The target was an antitoxin SocA-like Panacea domain-containing protein from Actinomycetes, and the chain used may represent just one of its domains.

Target sequence: MTTIFNVASYILDITGTITTMKLQKLAYYSQAYSLATTGYPLFNEDFQAWRNGPVCPELFAMHRGKFLIRKGEIVLPNTEKLNKDSLTDSQMLIVKKVCEKFAEYSGSDLSARTHREDPWKNAYDVTDGSAICVQKITKTSLKEYYSAHNLLQ

The starting binder was a helical miniprotein of 83 residues: SEELKAALAEAKELLKDDPELKRLFMDLFGVMSKDIIEYGSPKTNGEGPPLSIKEQGLALLSATRQIIEYVKEVKAARAKAAQ

Co-folded model of the target and the binder:
Amino acid sequence: MTTIFNVASYILDITGTITTMKLQKLAYYSQAYSLATTGYPLFNEDFQAWRNGPVCPELFAMHRGKFLIRKGEIVLPNTEKLNKDSLTDSQMLIVKKVCEKFAEYSGSDLSARTHREDPWKNAYDVTDGSAICVQKITKTSLKEYYSAHNLLQ
Amino acid sequence: SEELKAALAEAKELLKDDPELKRLFMDLFGVMSKDIIEYGSPKTNGEGPPLSIKEQGLALLSATRQIIEYVKEVKAARAKAAQ
Repeated sequence: MTTIFNVASYILDITGTITTMKLQKLAYYSQAYSLATTGYPLFNEDFQAWRNGPVCPELFAMHRGKFLIRKGEIVLPNTEKLNKDSLTDSQMLIVKKVCEKFAEYSGSDLSARTHREDPWKNAYDVTDGSAICVQKITKTSLKEYYSAHNLLQ
Repeated sequence: SEELKAALAEAKELLKDDPELKRLFMDLFGVMSKDIIEYGSPKTNGEGPPLSIKEQGLALLSATRQIIEYVKEVKAARAKAAQ
């Protein structure tokens, strides 16, 4: 098991410069695809249902204030270093397939796609009408939904 | 705002006679505008109200400058590759 930071760094190695919204969604779909196809997560960090779709707050902290993010711009705090060798060959293949599937999609396209899918919808729709509720999108909901709705088909 | 007008004028000059860079700029600008206006900025975490009109304007200016900087990098990289 790796971290979302190592996965996001690997995504940027594949994609080059992308929007921060696209980065978040590619990390989300990589996790979803791993859970659907292997039963195991890539990383322990969870996504929350934000207005613009799923967001990992820990990853958000690494790109806060940026619209675009470049290869090499994920920097861990406290002299921690990224460990790209923490991804197995099968995990790298999972991430590559997701990046290839969505190569021509914008972050907004992916955001709109997540709005139509149950994991985000069910977590976001628990508002009481007067406040925005931020709910965790569980790994179980990802596994259940994306096993039944093949992401790459 | 006058600052946004100046940034857009810079973009117009940068994109002069380069339809591929113009398309790249327009695609990114469209995504950025939609993100800021319809879905909030990358600064919002989904807690509390959406950005005010003033906050949207500042986010739009900041993102426009980021797009201009990126397009300059793409242009420079293509120029070096063409040698």

The site combined a target loop running from Arg64 to Arg70 with neighboring surface around Thr17, Met21, Trp50, Asn52 and Ser108. The binder met it with its second and third helices and the loop between them. All structures here were computed, and every statement about binding is a prediction drawn from a modeled interface, not a measurement. Each design was made from the best one so far, the incumbent, and compared with it.

The first design carried Tyr70Phe in the binder's third helix, where the tyrosine had rested against target Thr17 and Leu68. After this replacement, the binder showed a predicted loss in affinity relative to the incumbent. It could not be placed reliably on the target. Since only a hydroxyl had been removed, that group may have suited the partly polar surroundings.

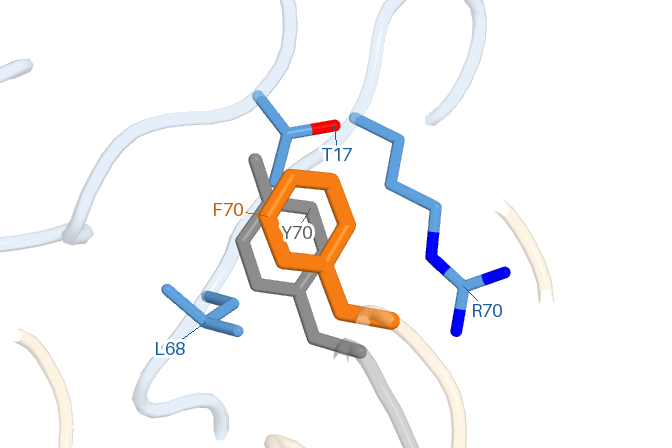
Tyr70Phe beside target Thr17, Leu68 and Arg70, with the old side chain gray, the new one orange and target residues blue. Here and below, any dashes link polar atoms that lie close in one sampled model; only those that persist from model to model count as bonds in the text.

Ala63Phe/Ile67Leu altered two third-helix residues that both touched target Phe67. The variant showed reduced binding in the prediction, and its position was uncertain. A ring in place of a methyl group may have crowded Phe67, although the leucine could also have been responsible.

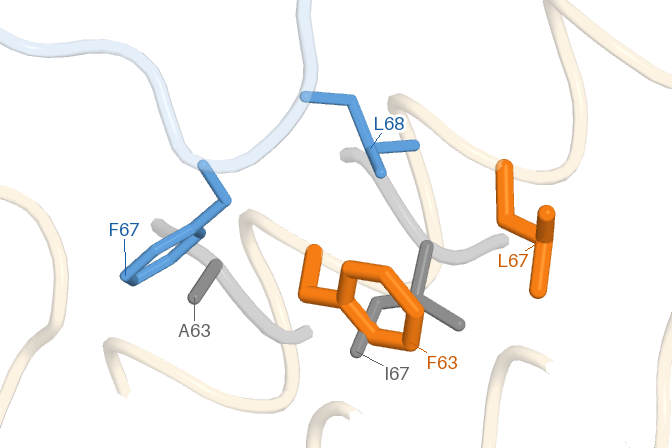
Ala63Phe/Ile67Leu with target Phe67 and Leu68.

In Leu28Arg/Glu69Lys, the second-helix leucine had grazed target Thr19, Phe67 and Leu68, and the third-helix glutamate had grazed target Arg70. The predicted effect was an impairment. No dependable arrangement emerged, perhaps because positive charge was being added near a loop already rich in it.

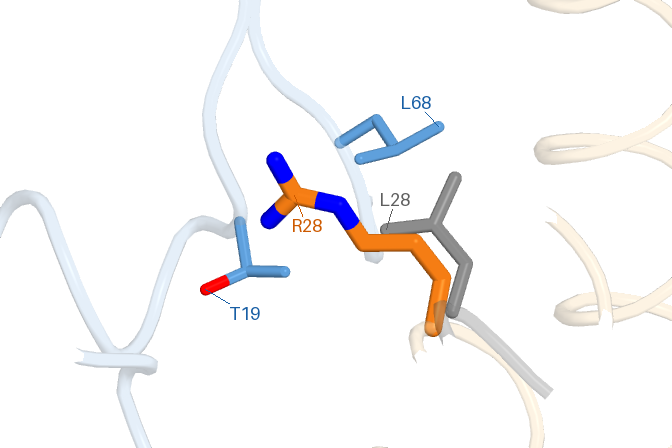
Leu28Arg near target Thr19 and Leu68, with the variant laid onto the earlier pose.

Met32Tyr replaced a second-helix methionine that lay against target Phe67. The computed verdict was that binding worsened, with no trustworthy pose. A flexible methionine can mold itself to an aromatic ring, which the stiffer tyrosine may have been unable to do.

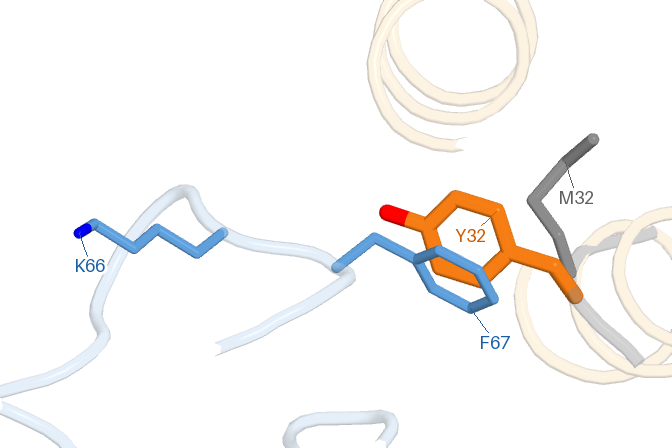
Met32Tyr near target Lys66 and Phe67, with the variant laid onto the earlier pose.

Leu28Ser shortened the binder side chain that brushed target Thr19, Phe67 and Leu68. This variant gave a predicted affinity loss, and the complex was poorly defined. Light as its contacts were, the leucine may have supplied nonpolar bulk that supported the binder's helices or the edge of the interface.

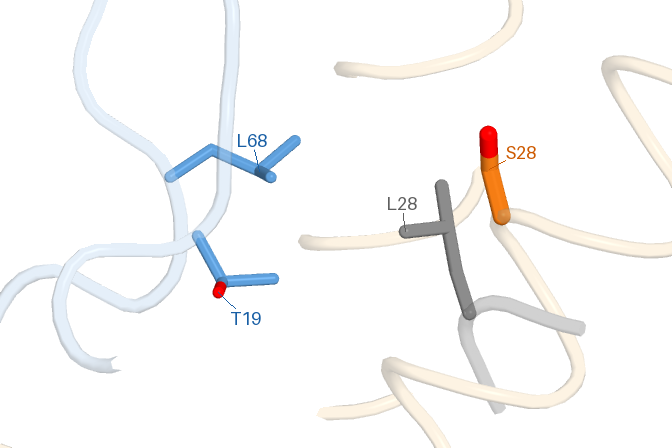
Leu28Ser with target Thr19 and Leu68.

Gln66Glu changed a third-helix glutamine that was hydrogen-bonded to the backbone of target Phe67. After the replacement, the binder showed a large predicted gain in affinity, and this design became the incumbent. The glutamate bonded to the backbones of both Phe67 and Leu68 and packed against target Lys66 and Phe67. The pose shifted, bringing binder Pro42 onto Phe67 and binder Lys43 against target Gly65, with a hydrogen bond to its backbone. A carboxylate can accept hydrogen bonds from two successive backbone NH groups, which probably anchored the helix on this positively charged loop.

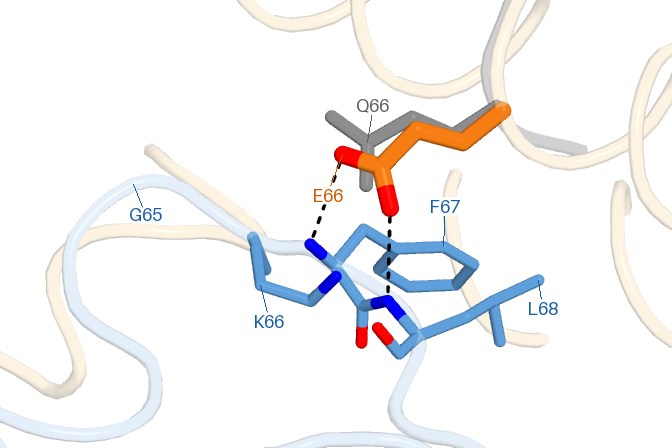
Gln66Glu with target Gly65, Lys66, Phe67 and Leu68.

Met32Lys/Lys43Arg was built on the new incumbent. The methionine had touched target Phe67, while the loop lysine had lain along target Gly65, Lys66 and Phe67 and bonded to the Gly65 backbone. The variant showed greatly reduced binding in the model. The binder shifted, Lys32 found no stable partner, and Arg43 only skimmed target Phe60 and Arg64. Both positions had let go of Phe67, a plausible cause, though the blame could not be divided.

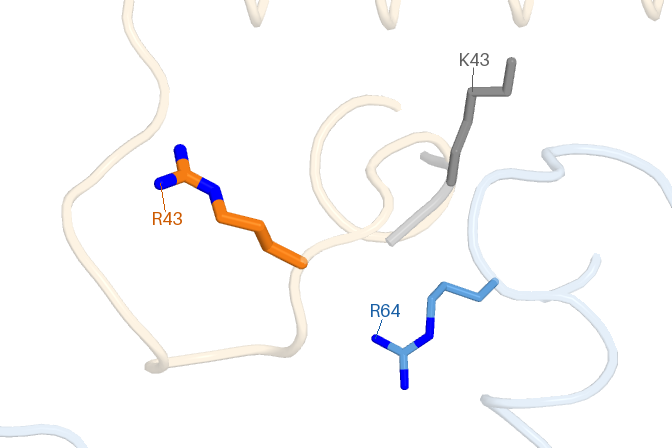
Lys43Arg near target Arg64, with the old binder laid onto the new pose.

Glu69Lys, now on its own, reversed a binder charge at the fringe of target Arg70. The predicted effect was a severe impairment. The lysine made equally slight contact, but the pose moved and binder Lys43 lost its hold on target Gly65 and Lys66. Repulsion from Arg70 was a possible cause, since charges can act without close contact.

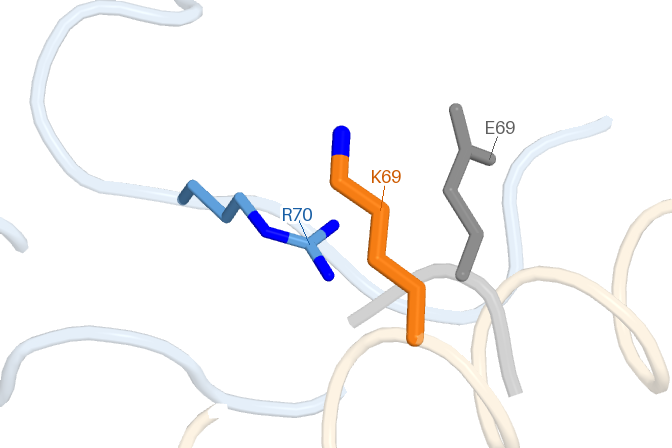
Glu69Lys beside target Arg70.

Tyr70His exchanged the binder ring that now spanned target Thr17, Leu68 and Arg70. By the computed verdict, binding worsened greatly. Histidine kept Thr17 and Arg70 and even formed a hydrogen bond to Thr17, but it no longer packed on Leu68. Other contacts were traded, with binder Lys43 losing its bond to target Gly65. The new hydrogen bond apparently could not replace the fit of the larger ring.

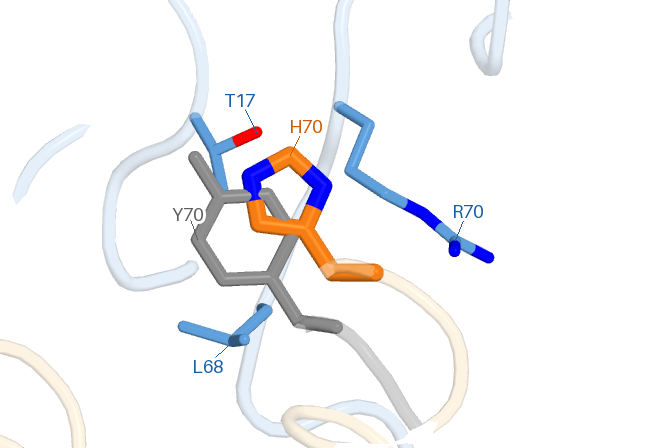
Tyr70His with target Thr17, Leu68 and Arg70.

Tyr70Val removed the ring from that same three-residue patch. The variant gave a large predicted affinity loss and had no reliable placement. A short, branched side chain probably could not span the patch, and valine is also a modest helix former.

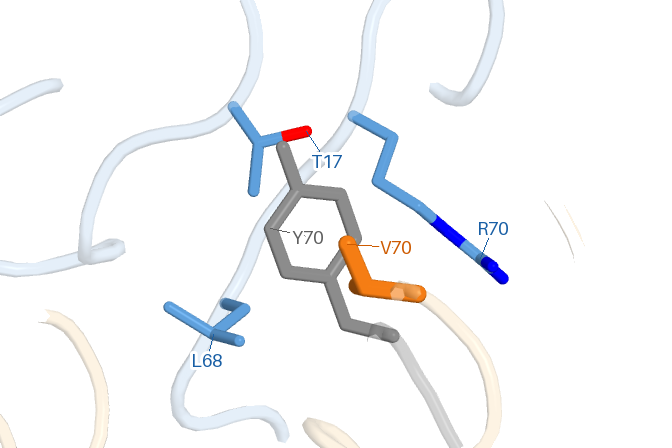
Tyr70Val with target Thr17, Leu68 and Arg70.

Leu28Gly/Glu47Ser replaced a leucine now packed on target Leu68 and a loop glutamate that lay against target Trp50 and Phe60, forming a salt bridge with Arg64. After these replacements, the binder showed a steep predicted loss in affinity, and its pose was unresolved. The missing packing, the missing ion pair and a helix loosened by glycine could each have contributed.

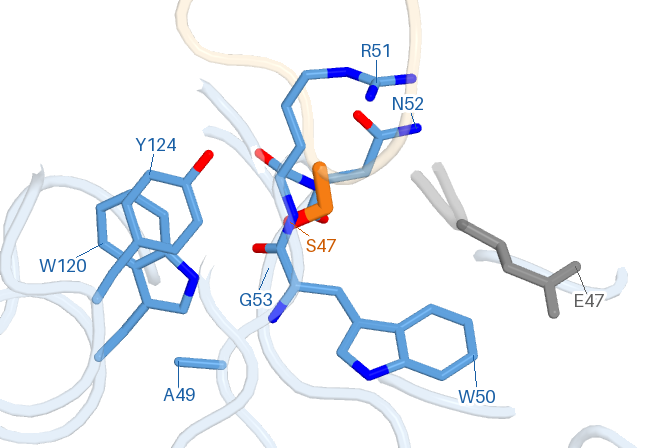
Glu47Ser near target Trp50, Arg51 and Asn52, with the variant laid onto the earlier pose.

Tyr39Asn/Lys43Leu involved two parts of the site. The second-helix tyrosine had touched target Asn52, Ser108, Ser111 and His115 and bonded to the backbones of Ser108 and Ala112, while the lysine had lain along target Gly65 to Phe67. The variant showed improved binding in the prediction and became the incumbent. Asn39 packed on target Met21 and Asn52, bonded to Ser108, and used its backbone to bond to Asn52. Leu43 kept the lysine's packing without its hydrogen bond. A compact amide may have fitted the polar patch better, and leucine may have relieved repulsion from the basic loop, but neither was tested alone.

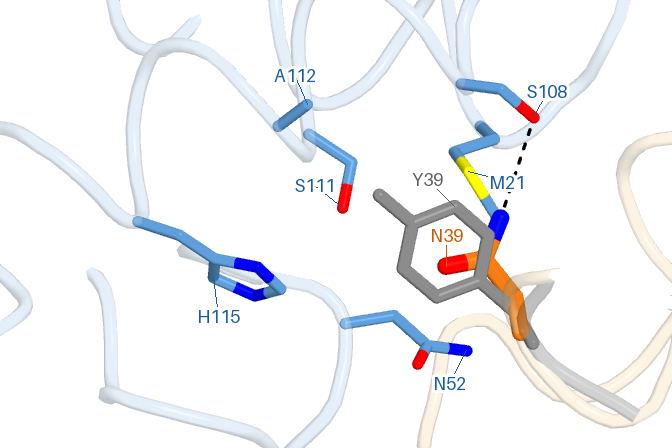
Tyr39Asn with target Met21, Asn52, Ser108, Ser111, Ala112 and His115.

Asn45Glu altered a binder loop residue that bonded to target Thr20 and packed on Met21 and Phe60. The predicted effect was a major impairment. Glutamate added contacts with target Trp50 and Val55 and a salt bridge to Lys25, but gave up the Thr20 bond. Elsewhere, binder Val31 left target Phe67 and binder Pro50 left target Arg51. Burying a longer, charged side chain among nonpolar residues may have cost more than the ion pair returned.

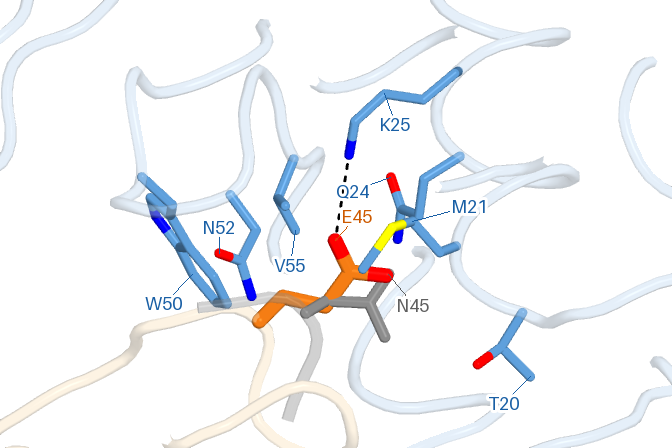
Asn45Glu with target Thr20, Met21, Lys25, Trp50 and Val55.

Pro50Met/Glu66Gln replaced the loop proline resting on target Arg51 and the glutamate bonded to the backbones of target Phe67 and Leu68. The computed verdict was that binding worsened sharply. Methionine scarcely reached Arg51, and glutamine bonded to the backbones of target Gly65 and Phe67, leaving Leu68. A less rigid binder loop or the altered hydrogen bonding could have accounted for the result.

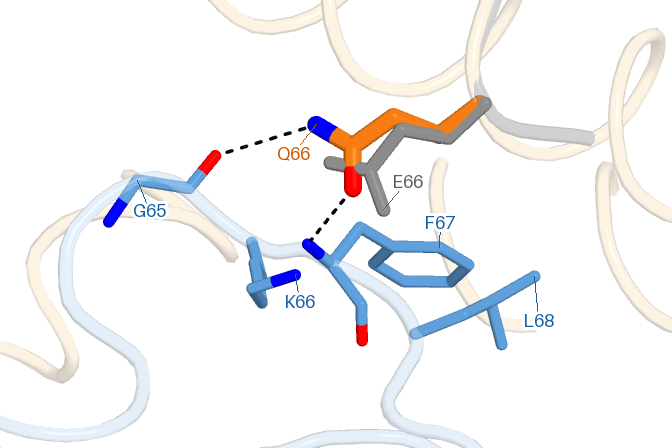
Glu66Gln with target Gly65, Lys66, Phe67 and Leu68.

Asn45Gly removed the side chain that linked the binder's loop to target Thr20, Met21 and Phe60. This variant gave a large predicted affinity loss. Glycine only brushed target Trp50, Asn52 and Phe60. The loop made new hydrogen bonds to target Arg51, but binder Glu47 left Phe60 and binder Lys34 lost its salt bridge to target Asp109. As glutamate had also forfeited the Thr20 bond, the small neutral amide seemed to help seat the loop.

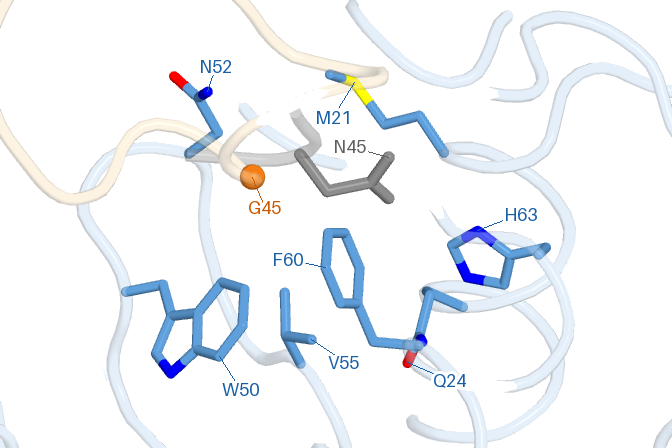
Asn45Gly with target Met21, Trp50, Asn52 and Phe60.

Tyr70Trp enlarged the binder ring lying across target Thr17, Leu68 and Arg70. After the replacement, the binder showed a large predicted loss in affinity and could not be positioned with confidence. The broader indole may have been the wrong shape for this patch.

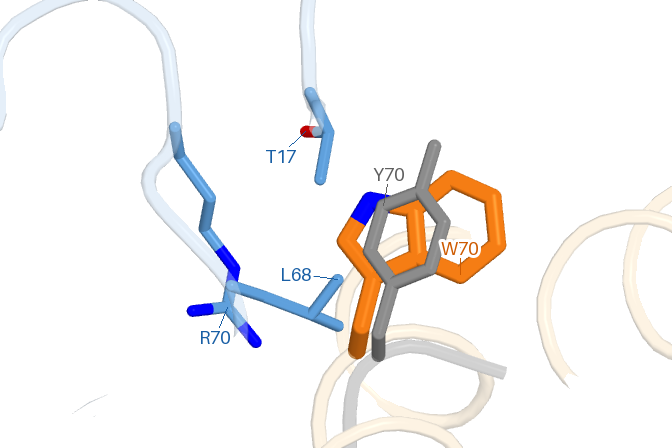
Tyr70Trp with target Thr17, Leu68 and Arg70.

Val31Ala/Tyr70Trp combined that replacement with the trimming of a second-helix valine that touched target Phe67. The variant showed much weaker predicted binding. Alanine lost Phe67 and only grazed target Thr19 and Ser106. Like histidine before it, tryptophan bonded to Thr17 and kept Arg70 but missed Leu68, while binder Asn45 lost target Thr20 and Met21. Because tryptophan alone had already been costly, the alanine's share was unclear.

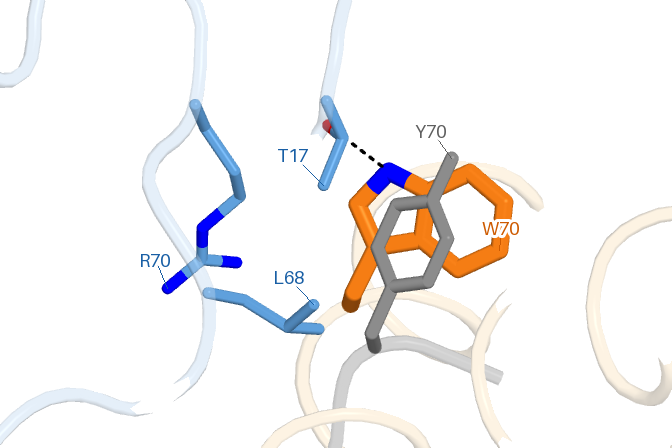
Tyr70Trp, from the double replacement, with target Thr17, Leu68 and Arg70.

Asn39Asp put a charge on the binder residue that engaged target Met21, Asn52 and Ser108. The predicted effect was a severe impairment. Aspartate still touched Asn52, but lost Met21 and Ser108, and its backbone bonded to target Arg51 instead. Binder Asn45 also lost its bond to target Thr20. With size nearly unchanged, the likely causes were the missing amide donor and a negative charge in the vicinity of target Asp109.

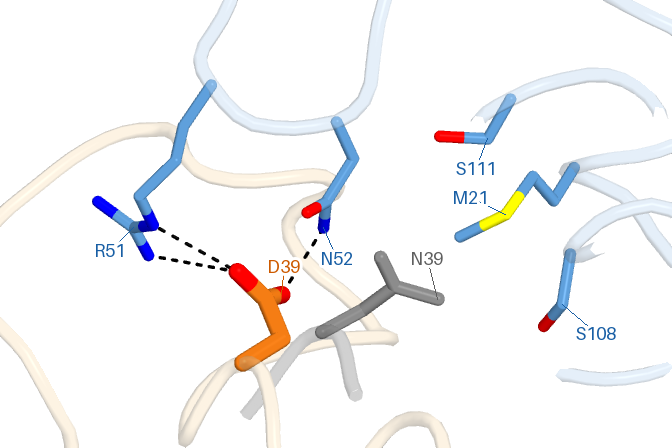
Asn39Asp with target Met21, Arg51, Asn52, Ser108 and Ser111.

Glu66Gln, made alone, neutralized the binder carboxylate held against the backbones of target Phe67 and Leu68. By the computed verdict, binding worsened greatly. Glutamine again bonded to target Gly65 and Phe67 and not to Leu68, and binder Asn39 and Asn45 lost their bonds to target Asn52 and Thr20. Having one accepting oxygen where glutamate had two probably changed the grip on the loop, with effects across the interface.

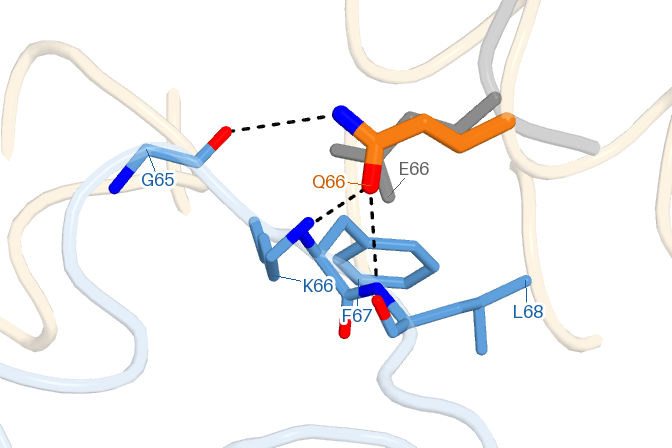
Glu66Gln as a single replacement, with target Gly65, Lys66, Phe67 and Leu68.

The best design overall was Tyr39Asn/Lys43Leu/Gln66Glu, which had a confidently modeled interface and was predicted to bind far better than the starting binder.

Final sequence: SEELKAALAEAKELLKDDPELKRLFMDLFGVMSKDIIENGSPLTNGEGPPLSIKEQGLALLSATREIIEYVKEVKAARAKAAQ

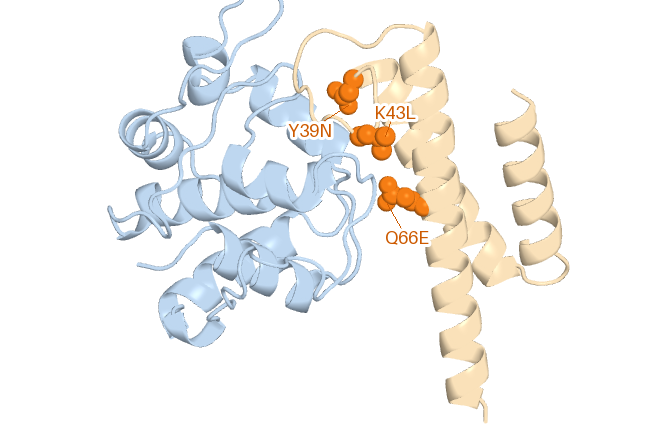
The final complex, with the target pale blue, the binder pale orange and the side chains that differ from the start as orange spheres.

The predictions favored a binder that gripped the target's Phe67 loop in two ways: a glutamate at position 66 to bond with the backbone, and a nonpolar collar of Val31, Met32, Pro42, Leu43, Ala63 and Ile67 around the ring. Beside this, binder Leu28 covered target Leu68, and binder position 70 favored tyrosine over phenylalanine, histidine, valine or tryptophan. Toward target Thr20, Met21 and Ser108, the preference was for neutral asparagines at binder positions 39 and 45, not acids. Around the rim, binder Glu47, Glu73 and Lys34 paired with target Arg64, Arg70 and Asp109, although none was tested alone. The predictions disfavored added positive charge near the basic loop, larger rings in the collar, and new polar bonds gained at the expense of existing fit.